The starting design is a 66-residue minibinder whose three helices lie against strands and neighboring loops of its target, Cu-Zn superoxide dismutase.

Starting design: QSRRSRRIRRRLLRALLEFFPMLGYGTDPASRARFAEIFRELFASMTDEALEDLYAFIQRRIRARQ

Target: MTFSRLLIAALMLASMPAMAAEKVVAVRAISEAGSGKIIGIIKLSDSEQGLVIAPDLAELPPGQRGFHIHENPNCDALEKDGKKVAGLGAGGHYDPARSSRHEGPSGAGHSGDLPALAVAADGSADQPVVASRLKLADVINRAIVIHAGSDNYSDNPLPLGGGGARIACGIIE

A model of the two together, with the target as the first chain:
């Protein structure tokens, strides 16, 4: 084998692109009664810019919605103070660094804090976002949760960006 | 899997292939194979009730596109 063949083979191997990992998540509407009907899907894929999150969802309240990776792969309602709370089984926002702060997708707080979900006037959500601090491997065996409120990327004036109640949930398996 | 479960899964996969361009996948054979693999993995973790639920959602989305 000549030096030219070795160099060409090495260059071809070095130029092969990495295959992107992909996963699809079924998303359900949730309430204090537990999980309801499927309202759509979310595609998750790795990119050079981070985790690409591509929703195809319906029946959501229009506007910007709080949108987060939660720590537990569990969408169940749980009891708190004698009342069922929607999606409490998912736990808190994914925070492997234990920052204990809600600072948005570009901050130094929870790495599970995503760009807010844009919901159109007809209740649909199909606008992709990129979570630059995450890869697909980080979110396997977690939940993705949509909130009734918005997200101002701060714990002020309301905790956790003001997202409030959990209204949709999908388990990332 | 029962015969009913296999029928639901096949119907759902075919419906998803019609829904397919809305998810940004190409129509070439390699893209279709990758798509089918990803959704087959999703289906494997779902009950028959969940699969029918997903099918209903997909059918609504297809009808809305006309």
């Amino acid at each position: 084998m000549t030096f030219s063949r070795l160099l060409i083979a090495a260059l071809m191997l070095a130029s092969m692109p990495a295959m992107a990992a992909e996963k699809v998540v079924a998303v359900r509407a949730i309430s204090e009664a537990g999980s309801g009907k499927i309202i759509g899907i979310i595609k998750l894929s790795d990119s050079e810019q981070g985790l690409v999150i591509a929703p195809d969802l319906a029946e959501l309240p229009p506007g910007q919605r709080g949108f987060h990776i939660h720590e537990n792969p569990n969408c169940d309602a749980l009891e708190k103070d004698g009342k069922k709370v929607a999606g409490l089984g998912a736990g808190g926002h994914y925070d492997p660094a234990r920052s204990s702060r809600h600072e948005g997708p570009s901050g130094a707080g929870h790495s599970g804090d995503l760009p807010a979900l844009a919901v159109a006037a007809d209740g649909s959500a199909d606008q992709p976002v990129v979570a630059s601090r995450l890869k697909l491997a980080d979110v396997i065996n977690r939940a993705i949760v949509i909130h009734a409120g918005s997200d101002n990327y701060s714990d002020n004036p309301l905790p956790l960006g003001g997202g409030g109640a959990r209204i949709a949930c999908g388990i990332i398996e | 899997q029962s015969r009913r479960s296999r029928r639901i899964r096949r119907r759902l996969l075919r419906a998803l292939l019609e829904f397919f361009p809305m998810l940004g996948y190409g129509t070439d054979p390699a893209s279709r194979a990758r798509f089918a693999e990803i959704f087959r993995e999703l289906f494997a973790s779902m009950t028959d009730e969940a699969l029918e639920d997903l099918y209903a959602f997909i059918q609504r989305r297809i009808r809305a596109r006309q």

From the binder's first helix, Phe19 and Leu23 rest on target Asp56 and Ile41. Tyr25, in the following loop, and Arg34, in the second helix, engage target Glu22, while binder Ile38, Phe39 and Leu42 cover target Val24. On the third helix, Phe57 lies over target Ile39 and Gly40, and Asp53, Arg60 and Arg61 form salt bridges with target Arg28, Glu59 and Asp56, respectively.

All structures and outcomes here are computed rather than measured, with each effect drawn from a comparison of predicted interfaces. Every round makes its substitutions in the best binder so far, the incumbent.

Would you expect Asp53→Val to make a better or a worse binder? A far worse one, by prediction. The aspartate pairs with target Arg28, touches target Lys37 and Ile38, and hydrogen-bonds to the latter's backbone. With valine, the binder cannot be placed reliably, perhaps because this design has no other salt bridge to that arginine.

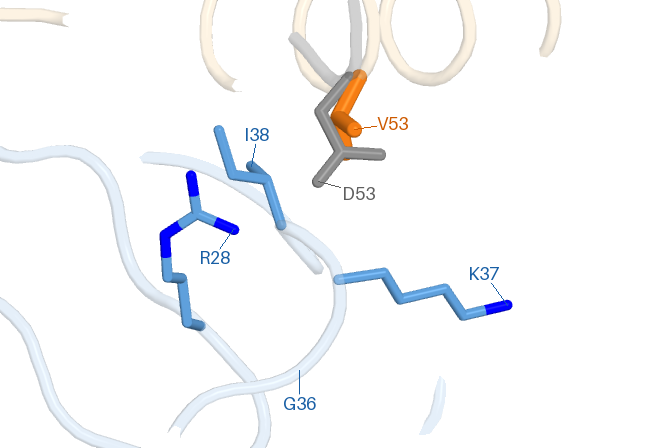
Asp53→Val is overlaid on the earlier pose, with the old side chain gray, the new one orange, and target Arg28, Lys37 and Ile38 blue. Throughout, dashed lines are the polar contacts of just the one model drawn; the text counts only contacts that most of the models share.

Which word fits the predicted binding of Asp53→Leu, stronger or weaker? Weaker, by a wide margin. Leucine branches much as aspartate does, but its side chain offers neither a charge for target Arg28 nor a hydrogen bond. No dependable pose emerges, suggesting that shape alone cannot replace those polar links.

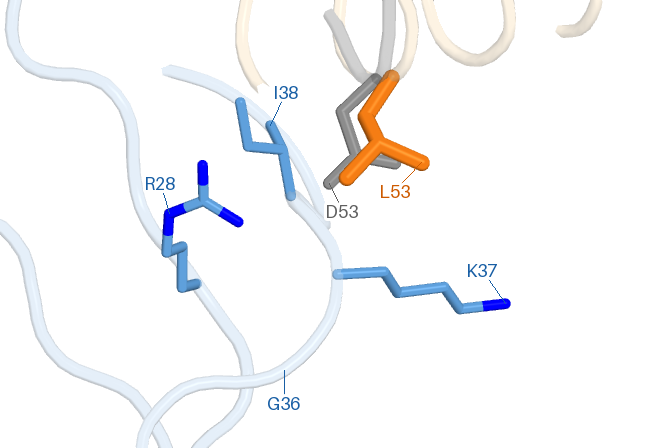
Asp53→Leu is overlaid on the earlier pose beside target Arg28, Lys37 and Ile38.

Is Arg61→His predicted to strengthen or weaken binding? To weaken it greatly. Arginine reaches from the third helix to pair with target Asp56, whereas the histidine variant has no clear placement. Shorter and mostly uncharged at neutral pH, histidine probably cannot sustain that salt bridge.

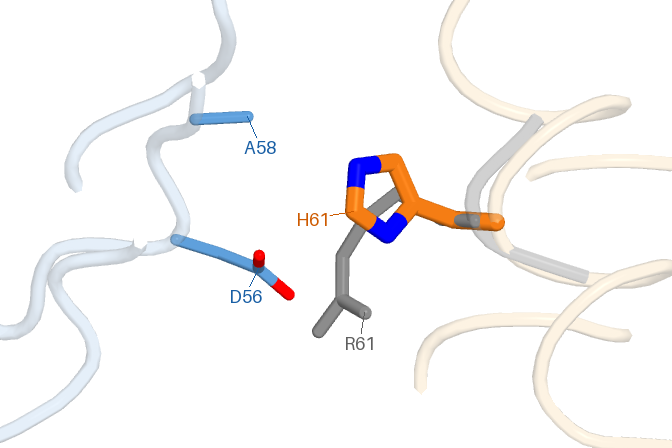
Arg61→His is overlaid on the earlier pose near target Asp56 and Ala58.

Is Ala50→Asp modelled as a stronger or weaker binder than the incumbent? Stronger, and it becomes the new incumbent. On the third helix, alanine only grazes target Arg28 and Ile38; aspartate forms a salt bridge with the first and rests against the second. The binder shifts, Asp53 gives up its own bridge, and binder Leu42 and Met46 meet target Ala26 and Ile38. Position 50 may be the better place from which to reach the arginine.

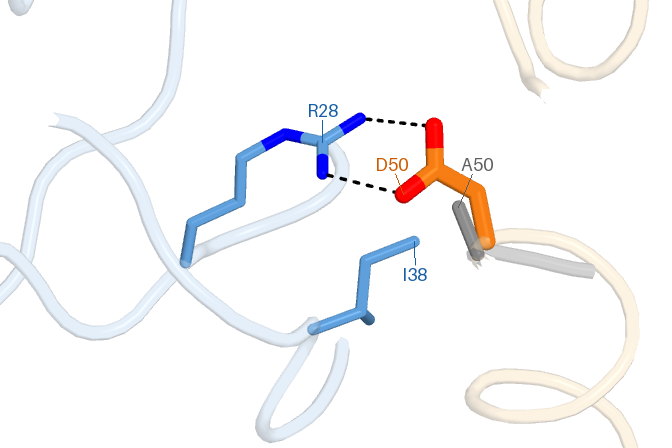
Ala50→Asp appears with target Arg28 and Ile38, the old binder overlaid on the new pose.

Can you judge whether Leu13→Ile gives a better or a worse binder? Neither; predicted binding stays comparable, and leucine remains. Neither side chain at this first-helix position keeps a contact with the target, which probably explains the indifference.

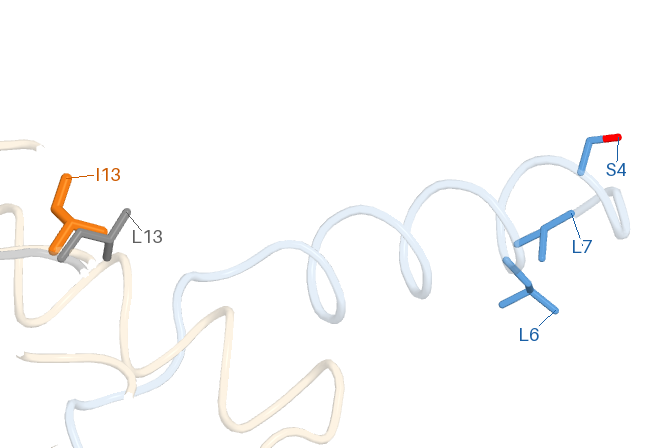
Leu13→Ile appears with target Ser4, Leu6 and Leu7.

Stronger or weaker: which describes the expected binding of Leu16→Met together with Phe19→Tyr? Much stronger, and both first-helix substitutions are carried forward. Tyrosine keeps the ring contact that phenylalanine now makes with target Ile41 and adds a hydrogen bond to target Asp56, while position 16 has no lasting contact before or after. The pose adjusts, letting binder Arg34 bond to the backbone of target Glu22. The new hydroxyl is a plausible contributor, but the two substitutions cannot be credited separately.

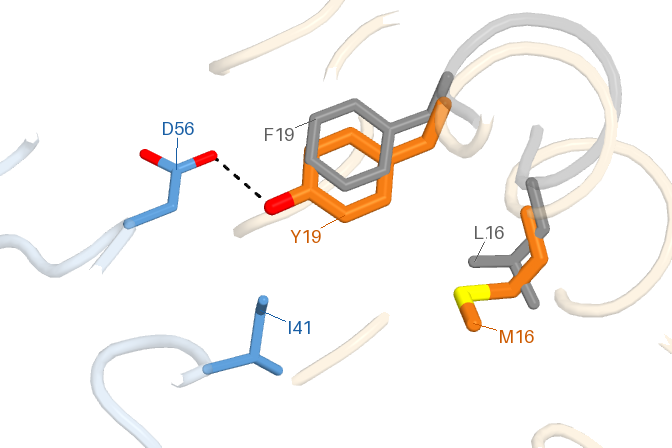
Phe19→Tyr and Leu16→Met appear with target Ile41 and Asp56.

Is Tyr25→Asp expected to strengthen or weaken binding? To weaken it sharply. The loop tyrosine lies against target Glu22 and Lys43 and hydrogen-bonds to the glutamate; the aspartate variant finds no trustworthy pose. Removing the ring and bringing a negative charge near another could both be responsible.

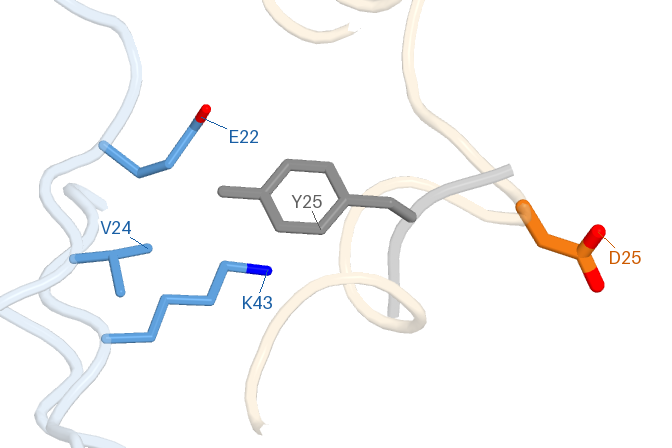
Tyr25→Asp is overlaid on the earlier pose beside target Glu22, Val24 and Lys43.

Against the incumbent, is Leu23→Met a stronger or weaker predicted binder? Stronger, so methionine stays. Leucine touches target Ile41 and bonds through its backbone to target Lys43, whereas methionine lies against target Asp56. Binder Phe20 gains contact with target Val24 and Lys43, and binder Phe35 with target Glu22, although that glutamate loses hydrogen bonds to binder Tyr25 and Arg34. The flexible, unbranched side chain may let the first helix settle more snugly.

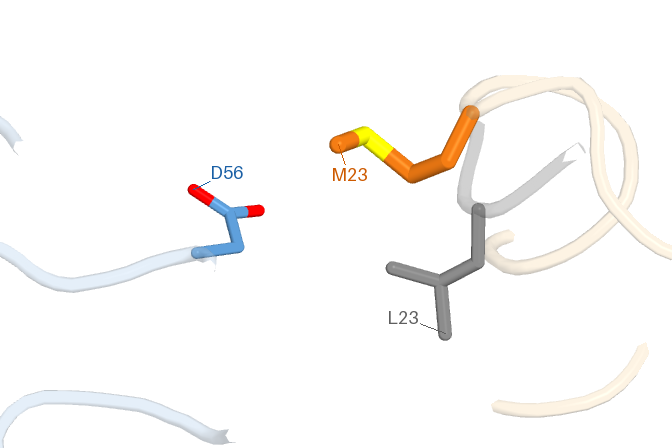
Leu23→Met appears with target Asp56, the old binder overlaid on the new pose.

Would Asp53→Glu with Arg61→Lys make a better or a worse binder? Neither; the prediction is comparable, and the incumbent stands. Asp53 now touches only target Ile38, and the longer glutamate adds a bond to that residue's backbone and a salt bridge to target Arg28. Lysine preserves arginine's pairing with target Asp56. Both charges are conserved, and a second acid may add little where binder Asp50 already serves, though opposing effects could also cancel.

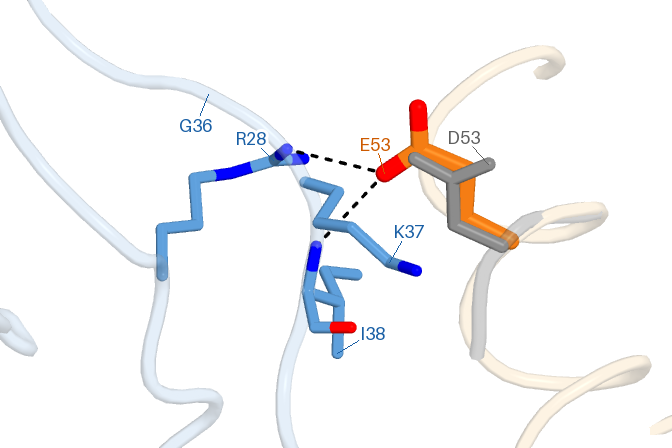
Asp53→Glu appears with target Arg28, Lys37 and Ile38.

Which word suits the computed binding of Ser2→Arg with Asp53→Gln, stronger or weaker? Neither; it is about equal, and the pair is not kept. Position 2, near the binder's tip, holds no stable contact either way. Glutamine trades aspartate's packing against target Ile38 for a bond to its backbone and a contact with target Lys37. With binder Asp50 present, the charge at 53 appears dispensable.

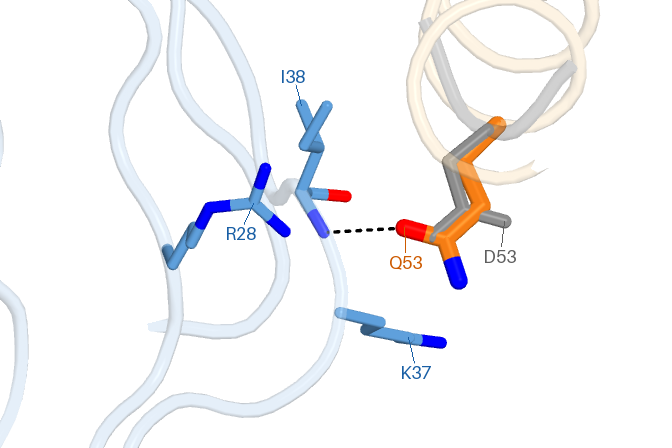
Asp53→Gln appears with target Arg28, Lys37 and Ile38.

Does Arg34→Lys strengthen or weaken predicted binding? It weakens it. Arginine bridges from the second helix to target Glu22, but lysine finds no regular partner. The binder shifts, and its Phe20 leaves target Val24 and Lys43. Since the charge is unchanged, arginine's reach and broad hydrogen-bonding tip probably matter here.

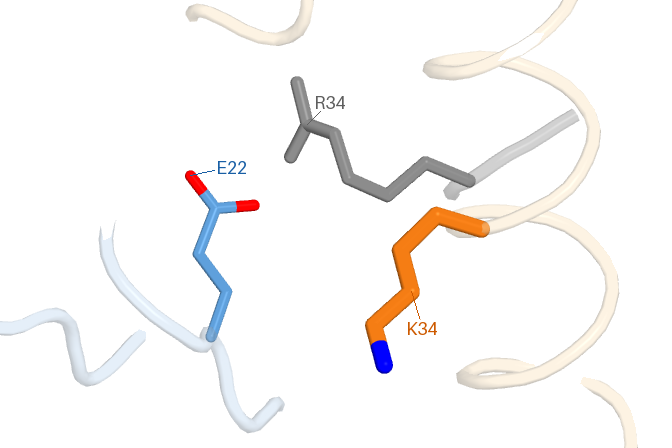
Arg34→Lys appears with target Glu22.

Is Ile38→Thr with Arg61→Ser expected to bind more strongly or more weakly than the incumbent? Far more weakly. The second-helix isoleucine spans target Glu22 and Val24, while threonine reaches only the valine. Serine reduces the salt bridge with target Asp56 to a hydrogen bond, although binder Arg65 pairs with that aspartate in the altered pose. Either substitution, or both, could account for the loss.

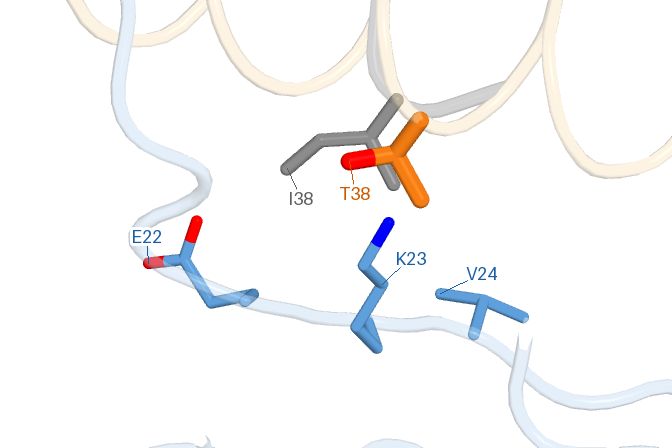
Binder Ile38→Thr appears with target Glu22, Lys23 and Val24.

Can you assess whether Ile38→Leu with Asp50→Glu yields a better or a worse binder? Neither; modelled binding is comparable, leaving the incumbent in place. Leucine covers target Glu22 and Val24 as isoleucine does and also touches target Lys23, while glutamate retains the salt bridge to target Arg28. Each seems to preserve the chemistry its site needs, and contacts elsewhere are both gained and lost.

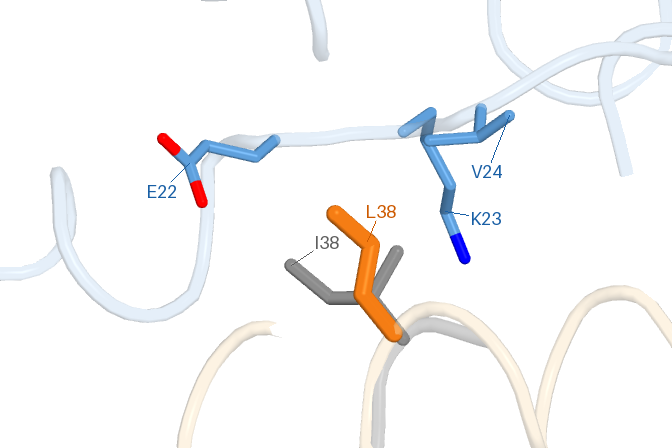
Binder Ile38→Leu appears with target Glu22, Lys23 and Val24.

For Ile38→Lys, is predicted binding stronger or weaker? Weaker. Isoleucine's packing against target Glu22 and Val24 disappears, and the new positive charge sits near target Lys23. Lost hydrophobic cover and repulsion between the lysines are both likely costs.

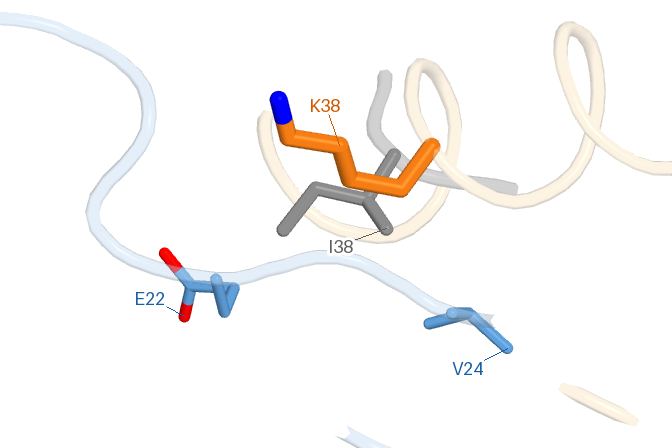
Binder Ile38→Lys appears with target Glu22 and Val24.

Is Met16→Phe predicted to strengthen or weaken binding? To weaken it. Both side chains merely brush target Ile41, so their direct contacts do not explain the result. One helical turn away, binder Phe20 loses target Val24 and Lys43, hinting that the rigid ring disturbs its neighbors.

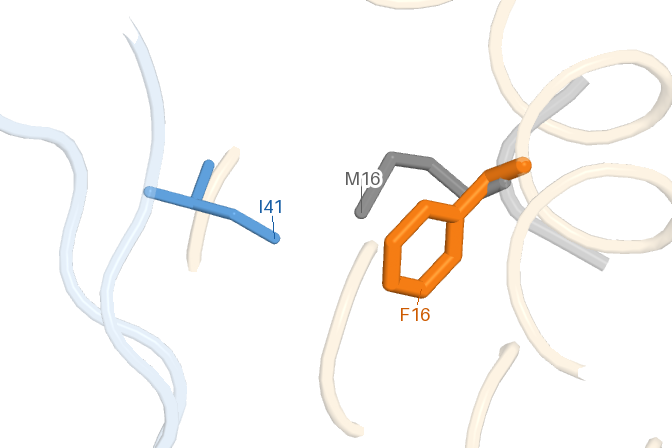
Met16→Phe appears with target Ile41.

Made in the current incumbent, does Asp53→Val give a stronger or weaker predicted binder? Stronger, and valine is carried forward. Both side chains rest on target Ile38, a hydrophobic partner that should suit valine better. Binder Leu42 and Asp50 gain contacts with target Ala26 and Ile38, and binder Arg61 adds a salt bridge to target Asp126. The contrast with the first round probably arises because binder Asp50 now pairs with target Arg28, freeing position 53 from that job.

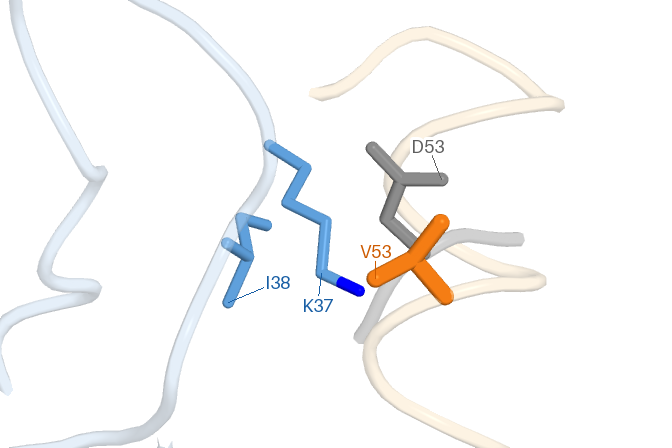
Asp53→Val appears with target Lys37 and Ile38.

Would you expect a better or a worse binder from Met46→Val? A much worse one, as modelled. From the loop before the third helix, methionine lies against target Ile38, whereas valine only skims that residue and target Arg28. Both are hydrophobic, so the likely shortfall is length.

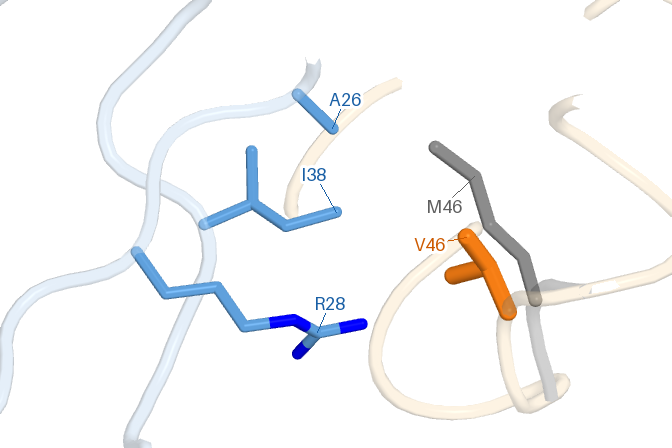
Met46→Val appears with target Ala26, Arg28 and Ile38.

Stronger or weaker: which fits the expected binding of Ala56→Glu? Neither; it is about equal, and alanine stays. This third-helix position has no persistent target contact with either residue, so the added charge presumably faces solvent.

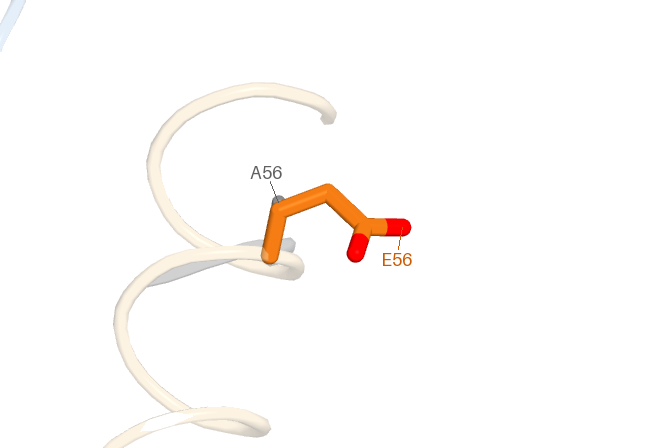
Binder Ala56→Glu appears with no target residue near enough to draw.

Does Tyr25→Phe with Ile38→Val strengthen or weaken computed binding? It weakens it greatly, and neither is kept. Phenylalanine retains tyrosine's contact with target Lys43 and adds one with target Glu22, while the smaller valine holds target Val24 but loses the glutamate. Binder Phe20 also parts from target Lys43. Reduced bulk at 38 or the missing hydroxyl may matter, although the incumbent's Tyr25 makes no hydrogen bond to the target; the pairing leaves the cause unresolved.

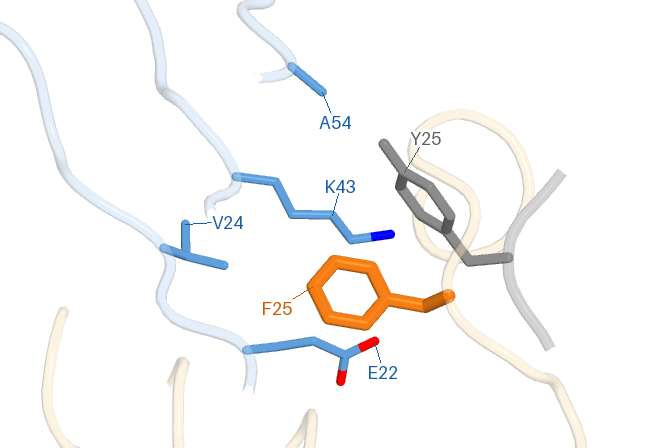
Tyr25→Phe appears with target Glu22, Val24, Lys43 and Ala54.

The best design overall carries Leu16→Met, Phe19→Tyr, Leu23→Met, Ala50→Asp and Asp53→Val. Its interface is modelled with confidence, and its predicted binding is far better than that of the start.

Final design: QSRRSRRIRRRLLRAMLEYFPMMGYGTDPASRARFAEIFRELFASMTDEDLEVLYAFIQRRIRARQ

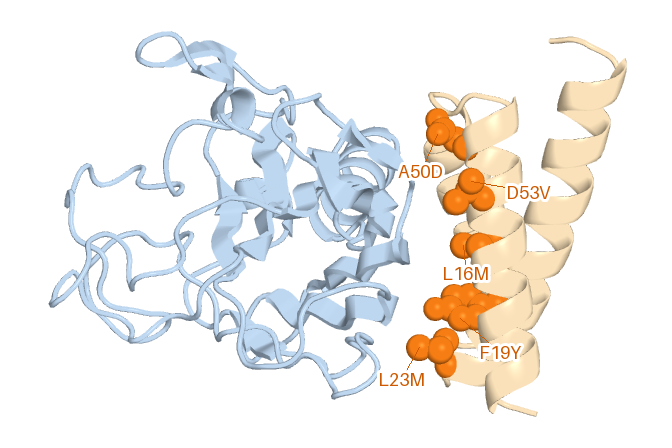
The whole final complex shows the target in pale blue and the binder in pale orange, with side chains that differ from the start as orange spheres.

The predictions favor a binder that covers this target's exposed hydrophobic residues and pairs with the charges around them. Binder Phe20, Ile38 and Leu42 gather on target Val24, Phe57 lies across target Ile39 and Gly40, and Met46 and Val53 meet target Ile38. Tyrosine suits binder position 19, touching target Ile41 while bonding to target Asp56, and binder Tyr25 rests against target Lys43. Methionine is favored at 23, and over phenylalanine at 16, perhaps through effects on neighboring side chains. The preferred charges are arginine at 34 for target Glu22, an acid at 50 for target Arg28, and a long positive side chain at 61 for target Asp56, where arginine also reaches target Asp126.

The same predictions argue against leaving target Arg28 without an acidic partner, so valine belongs at binder position 53 only once position 50 supplies one. Elsewhere on the binder, they disfavor aspartate at 25, lysine at 34 or 38, valine at 46 and histidine at 61. Smaller residues at 38, serine at 61 and phenylalanine at 25 also warrant caution, though that evidence comes only from paired substitutions.